# Side-chain swaps in a nanobody against a C-type lysozyme inhibitor domain

The surface this nanobody covers is a patch of beta strands and glycine-rich loops, dotted with hydrophobic and charged side chains. It belongs to a C-type lysozyme inhibitor domain-containing protein from Alphaproteobacteria. Nothing here comes from experiment: structures and binding effects alike are computed predictions.

Target sequence: MSGFAAVALMLGLGLPAAANAEGARIVFDCTGADGTITRFVVAPVETDATGKGPIRVIFSGKTYDGVAASNRGPFQFGTEAEHFALLIEGEADGGGLKAQLHHATATASTLTPFTCETDI

Starting nanobody: EVQLVESGGGLVRAGGSLRLSCAASLRSFTLGRIAMGWFRQDPGKEREFVAAILWRSGRTSYPDSVKGRFTISKDNARNAVYLQMNNLKPEDTAVYYCAVNVWDDLTGEVFRYWGQGTQVTVSS

Numbering runs sequentially along each chain, with no antibody scheme. Each step modifies the running best, initially the starting nanobody, and is compared with it.

## Step 1: Lysine in place of Arg56

Swapping in lysine at CDR2 position 56 leaves a much weaker predicted binder. The original arginine forms a salt bridge with target Asp29, despite lying near the target's positive Arg39. With lysine, no reliable binding pose emerges. Since the charge is conserved, arginine's reach or its broad hydrogen-bonding tip may be what counts. Arg56 stays.

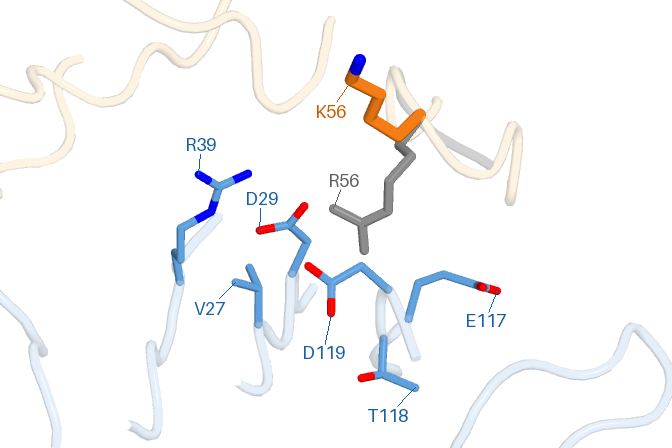
Lysine in place of Arg56, overlaid on the earlier pose near target Asp29 and Arg39, with the old side chain gray, the new one orange and target residues blue. These views use one predicted model apiece and draw its polar contacts as dashes; the text counts only contacts that most of the models share.

## Step 2: Arginine in place of Gly108

Consider arginine at CDR3 position 108, which sharply worsens predicted binding. The binder's glycine makes a backbone-to-backbone hydrogen bond with target Gly61, whereas the variant cannot be placed with confidence. Such a close approach plausibly leaves too little room for a long side chain. The swap is dropped.

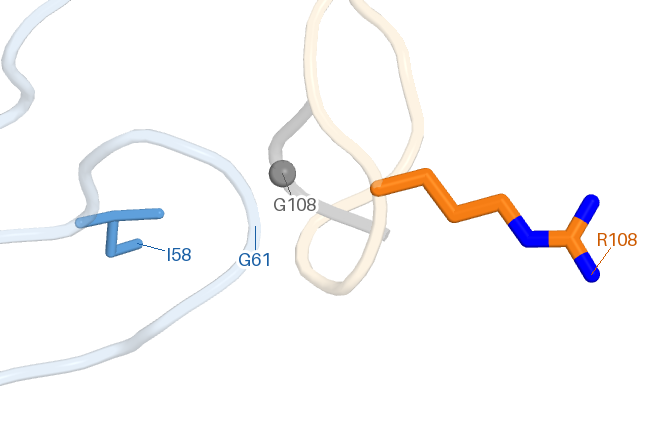
Arginine in place of Gly108, overlaid on the earlier pose near target Ile58 and Gly61.

## Step 3: Lysine in place of Arg59

With lysine at CDR2 position 59, predicted affinity falls steeply. Binder Arg59 hydrogen-bonds to the backbone of target Gly94, lies against Gly95 and Gly96, and forms a salt bridge with Glu117. The lysine version has no dependable pose, perhaps because it keeps a long chain without reproducing those interactions. The running best is unchanged.

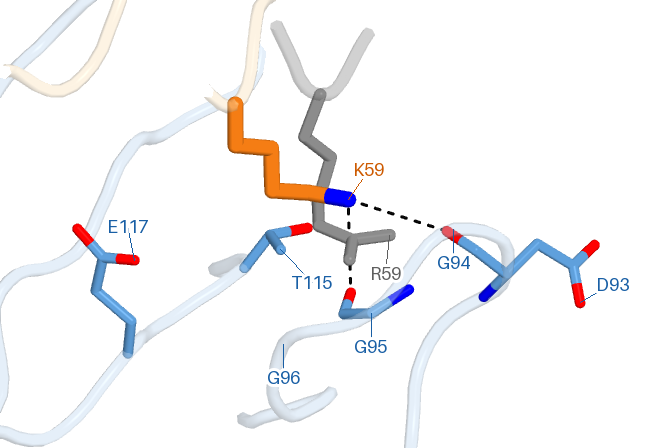
Lysine in place of Arg59, with target Gly94, Gly95, Gly96 and Glu117.

## Step 4: Tyrosine in place of Ser57, alanine in place of Arg112

If these swaps enter CDR2 and CDR3 together, the predicted verdict is severe impairment. Binder Ser57 rests against target Glu117, and binder Arg112 hydrogen-bonds to the backbone of target Gly35. The variant's placement is uncertain. Either the ring's bulk or the missing hydrogen bond could be responsible, and neither swap is kept.

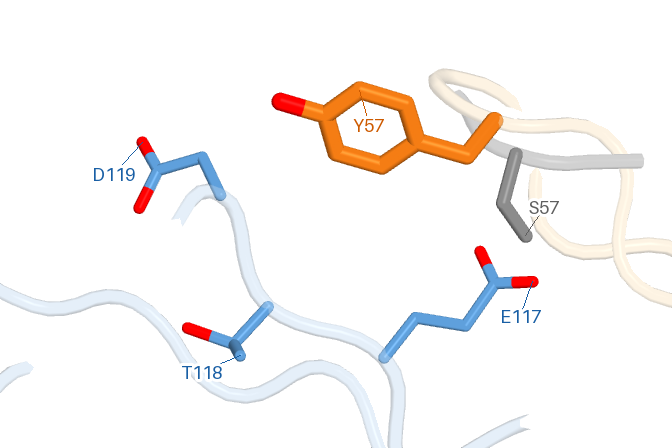
Tyrosine in place of Ser57, with target Glu117, Thr118 and Asp119.

## Step 5: Glutamine in place of Asn101

When glutamine goes into CDR3 position 101, modelled binding weakens greatly. The binder's asparagine sits against target Ile37, and lengthening it leaves no convincing pose. Both side chains carry an amide, so the extra methylene probably upsets a close fit or the loop's shape. Asn101 remains.

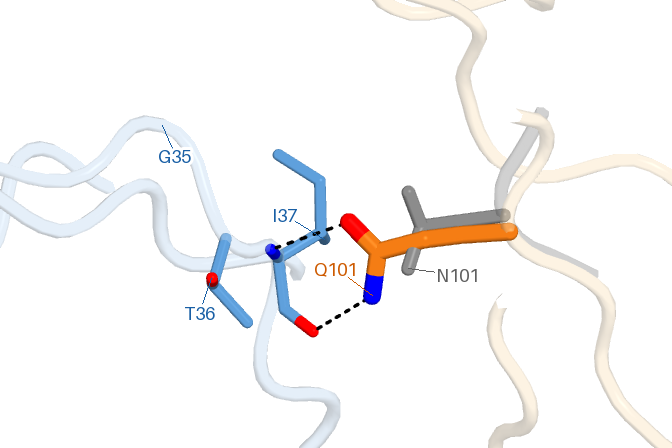
Glutamine in place of Asn101, with target Gly35, Thr36 and Ile37.

## Step 6: Glycine in place of Arg59, aspartate in place of Arg112

Swapping in this CDR2 and CDR3 pair gives a weaker predicted binder. Binder Gly59 loses the salt bridge to target Glu117 and only grazes the target's Gly94 to Gly96 stretch and Thr115. Binder Asp112 gives up the bond to target Gly35 and finds no lasting partner.

The pose shifts, bringing binder Phe49 onto target Ala33 and binder Leu54 onto target Thr115 and Cys116. Meanwhile, binder Ile34 leaves target Arg39, binder Trp103 leaves target Val41, and binder Gly108 loses its backbone bond. The losses apparently outweigh the gains, and the pair is discarded.

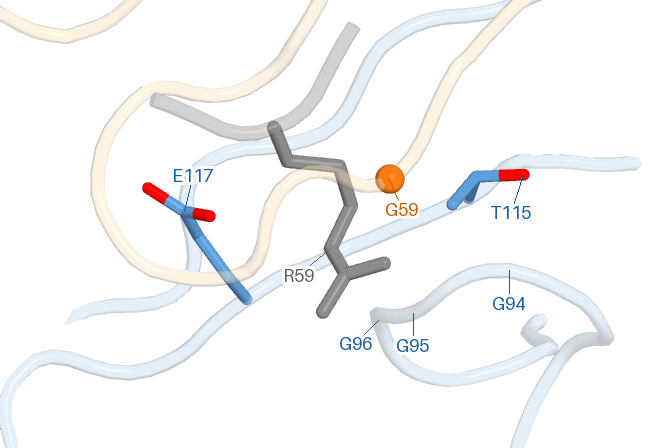
Glycine in place of Arg59, with target Gly94, Gly95, Gly96, Thr115 and Glu117.

## Step 7: Tryptophan in place of Ile34, leucine in place of Arg112

Consider this CDR1 and CDR3 pair, which greatly worsens predicted binding. Binder Ile34 nestles against target Asp29, Ile37 and Arg39, where tryptophan may be too large. Leucine, for its part, cannot supply the side-chain hydrogen bond to target Gly35. No trustworthy pose results, the two effects cannot be separated, and both swaps are dropped.

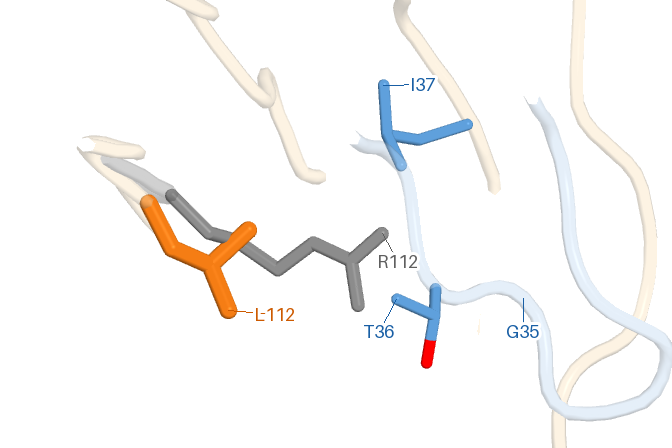
Leucine in place of Arg112, overlaid on the earlier pose near target Gly35, Thr36 and Ile37.

## Step 8: Serine in place of Leu54, tyrosine in place of Phe111

With both swaps present, affinity is expected to drop heavily. Leu54 in CDR2 leans on target Glu117, while Phe111 in CDR3 has no consistent target contact. The variant lacks a credible pose. Serine removes nonpolar packing surface, but tyrosine's added hydroxyl could also disturb the loop. Neither carries forward.

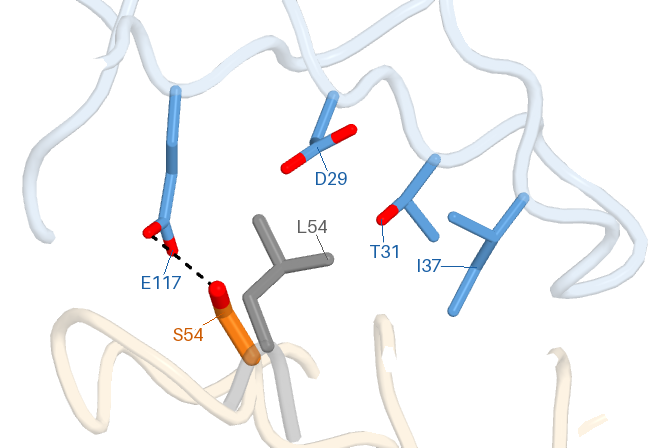
Serine in place of Leu54, with target Asp29, Thr31, Ile37 and Glu117.

## Step 9: Alanine in place of Arg112

If alanine alone is introduced at CDR3 position 112, the computed verdict is major impairment. It cannot make arginine's bond to the backbone of target Gly35, and no pose is well supported. This swap could therefore account for step 4 by itself. The bond may help seat the starting design, although step 6 shows a shifted pose can exist without it. Arg112 stays.

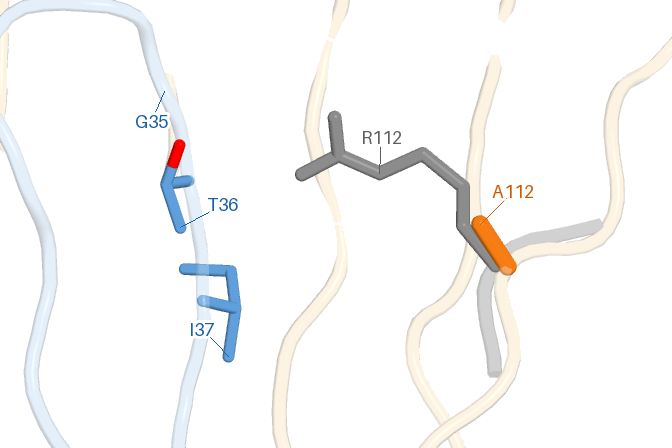
Alanine in place of Arg112, overlaid on the earlier pose near target Gly35, Thr36 and Ile37.

## Step 10: Threonine in place of Glu109

When threonine takes CDR3 position 109, predicted binding weakens sharply. The binder's glutamate lies against target Gly61, but the variant has no secure placement. A short, beta-branched side chain may suit this loop less well than a long, flexible one. The starting design is still the running best.

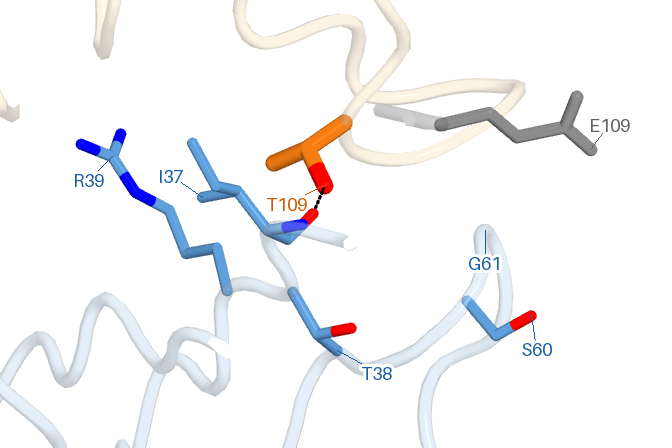
Threonine in place of Glu109, with target Thr38, Ser60 and Gly61.

## Step 11: Glycine in place of Arg59, lysine in place of Glu109

Swapping in this CDR2 and CDR3 pair produces a stronger predicted binder. Binder Gly59 surrenders arginine's salt bridge and hydrogen bond, merely brushing target Gly94. Binder Lys109 rests on target Gly61, as the glutamate did.

Elsewhere, binder Phe49 gains target Ala33, binder Leu54 gains target Thr31, and the backbone of binder Arg56 hydrogen-bonds to target Glu117. Binder Ile34 loses target Arg39. Removing a long side chain may let CDR2 settle differently, but this step cannot divide the credit. Both swaps enter the running best.

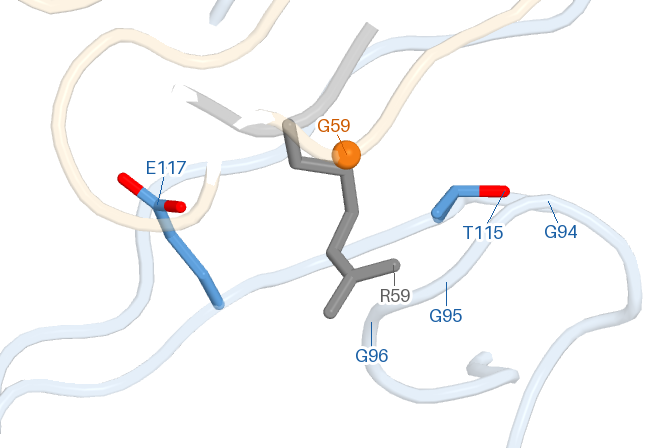
Glycine in place of Arg59, with target Gly94, Gly95, Gly96, Thr115 and Glu117.

## Step 12: Glutamate in place of Lys109

Consider restoring glutamate at CDR3 position 109, which worsens predicted binding. Unlike lysine, it holds no steady contact with target Gly61. Its neighbors let go too: binder Gly108 loses its backbone bond to that glycine, and binder Val110 leaves target Thr38.

This isolates a benefit from lysine when the binder has Gly59. A positive charge may suit the target's generally acidic character, though no salt bridge from Lys109 appears. The lysine is retained.

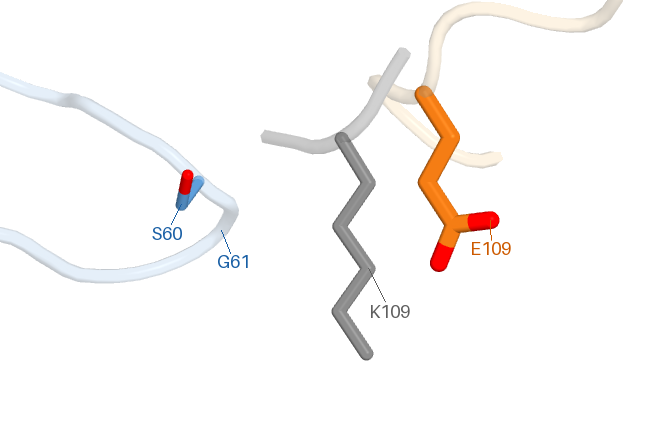
Glutamate in place of Lys109, with target Ser60 and Gly61.

## Step 13: Serine in place of Gly108

With serine at CDR3 position 108, predicted affinity increases. Glycine's backbone bond to target Gly61 disappears, and the serine only skims target Ile37 and Thr38. The pose shifts, and Arg33 in the binder's CDR1 now forms a salt bridge with target Asp29 and a hydrogen bond to the backbone of target Glu117. Binder Ile34 leaves target Asp29 and Ile37, and binder Ala35 also leaves that isoleucine.

The benefit looks indirect: serine restricts the backbone more than glycine and may favor this new seating, without the bulk of step 2's arginine. Ser108 joins Gly59 and Lys109 in the running best.

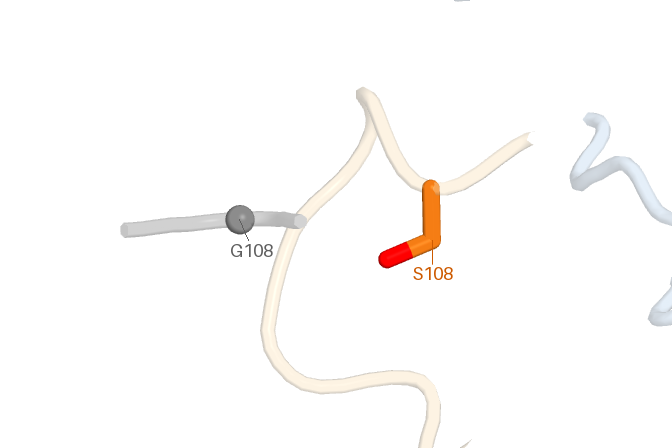
Serine in place of Gly108, with the old binder overlaid on the new pose and no target residue close enough to draw.

## Step 14: Threonine in place of Ser57

If threonine is introduced at CDR2 position 57, the predicted verdict is strong impairment. In the running best, the serine touches target Glu117 and hydrogen-bonds to it through both backbone and side chain. Threonine keeps all of this, and binder Arg56 even gains a bond to the backbone of target Thr118. The contacts do not explain the decline. Ser57 stays.

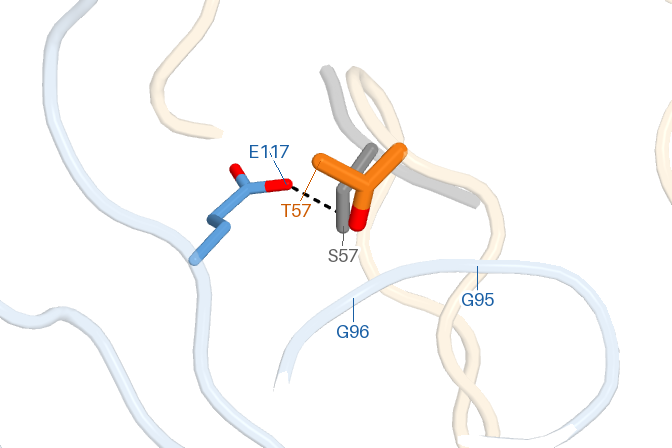
Threonine in place of Ser57, with target Gly95, Gly96 and Glu117.

## Step 15: Aspartate in place of Leu54, asparagine in place of Thr60

When these CDR2 swaps are applied, modelled binding weakens drastically. Binder Leu54 now spans target Thr31, Thr115, Cys116 and Glu117, while the backbone of binder Thr60 hydrogen-bonds to target Thr115. The variant has no reliable pose. Aspartate would replace nonpolar packing with a negative charge beside a glutamate, though the asparagine may contribute too. Both are dropped.

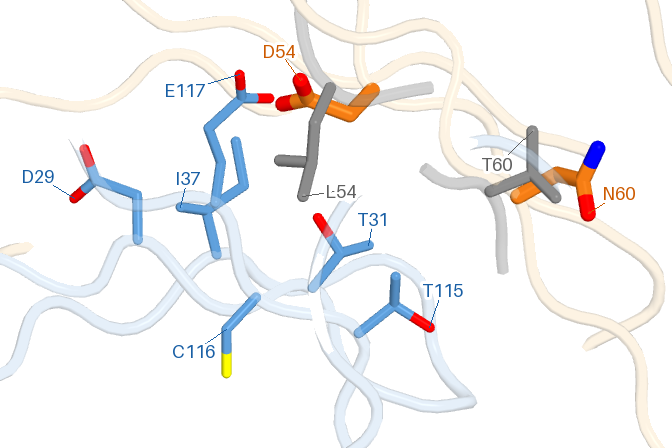
Aspartate in place of Leu54 and asparagine in place of Thr60, with target Thr31, Thr115, Cys116 and Glu117.

## Step 16: Isoleucine in place of Gly59

Swapping in isoleucine at CDR2 position 59 leaves a far weaker predicted binder. The glycine lightly touches target Gly95, Gly96 and Thr115, whereas the variant cannot be confidently positioned. Arginine fits here in the starting pose, so the trouble may be isoleucine's branching near the backbone in the shifted one. Gly59 remains.

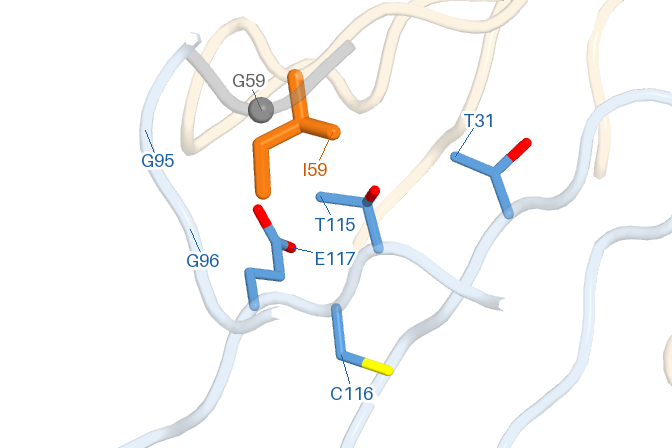
Isoleucine in place of Gly59, with target Gly95, Gly96, Thr115 and Glu117.

## Step 17: Leucine in place of Ser57, valine in place of Leu106

Consider this CDR2 and CDR3 pair, which worsens predicted binding. Binder Leu57 keeps the backbone bond to target Glu117 and adds packing against Gly96, but lacks serine's side-chain hydrogen bond. The shorter binder Val106 loses leucine's contact with target Ile58.

New hydrogen bonds link binder Arg56, Trp103 and Lys109 to target Glu117, Thr38 and Ile37, respectively, yet apparently do not compensate. Either swap could be responsible, and neither is kept.

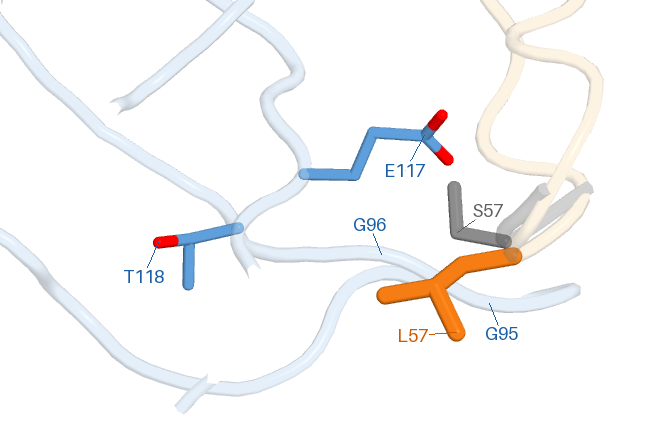
Leucine in place of Ser57, with target Gly95, Gly96, Glu117 and Thr118.

## The overall best

The best design comes from step 13, with glycine in place of Arg59, serine in place of Gly108 and lysine in place of Glu109. Its predicted binding is far better than the start's, and its interface is modelled with confidence.

Final nanobody: EVQLVESGGGLVRAGGSLRLSCAASLRSFTLGRIAMGWFRQDPGKEREFVAAILWRSGGTSYPDSVKGRFTISKDNARNAVYLQMNNLKPEDTAVYYCAVNVWDDLTSKVFRYWGQGTQVTVSS

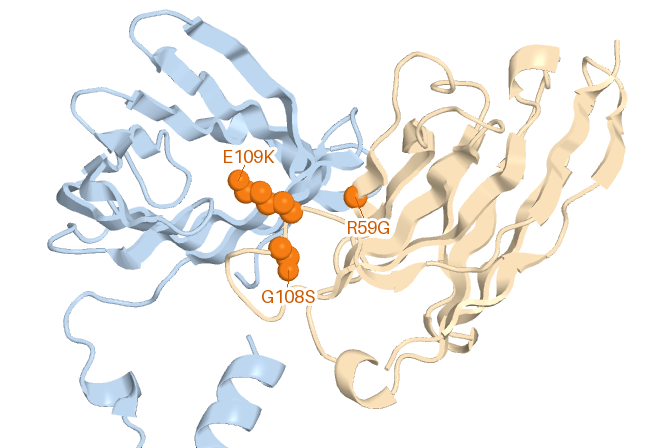
The whole final complex, with the target pale blue, the binder pale orange and side chains that differ from the start as orange spheres.

## What this target wants from a binder

The predictions favor arginines facing the target's acidic residues. Binder Arg33 forms salt bridges with target Asp29 and Asp119, despite the nearby target Arg39, and binder Arg56 also pairs with Asp119.

Along the target strand from Thr115 to Glu117, they favor nonpolar Leu54 and small polar residues in CDR2. Binder Ser57 hydrogen-bonds to target Glu117, the backbone of binder Thr60 to target Thr115, and binder Ser61 to target Thr31 and Thr115.

The target's hydrophobic spots take mostly aromatic and aliphatic partners. Binder Trp103, Phe111 and Asn101 cover target Ile37, binder Leu106 meets target Ile58, and framework Phe49 covers the target loop from Ala33 to Gly35.

The predictions also favor binder Gly59 and Ser108, which hardly touch the target, together with Lys109, which hydrogen-bonds to target Ser60. In this design they argue against threonine at binder position 57, isoleucine at 59 and glutamate at 109. In the starting design, they disfavor lysine at 56 or 59, glutamine at 101, arginine at 108, threonine at 109 and alanine at 112, so chemical similarity alone is a poor guide to a safe swap.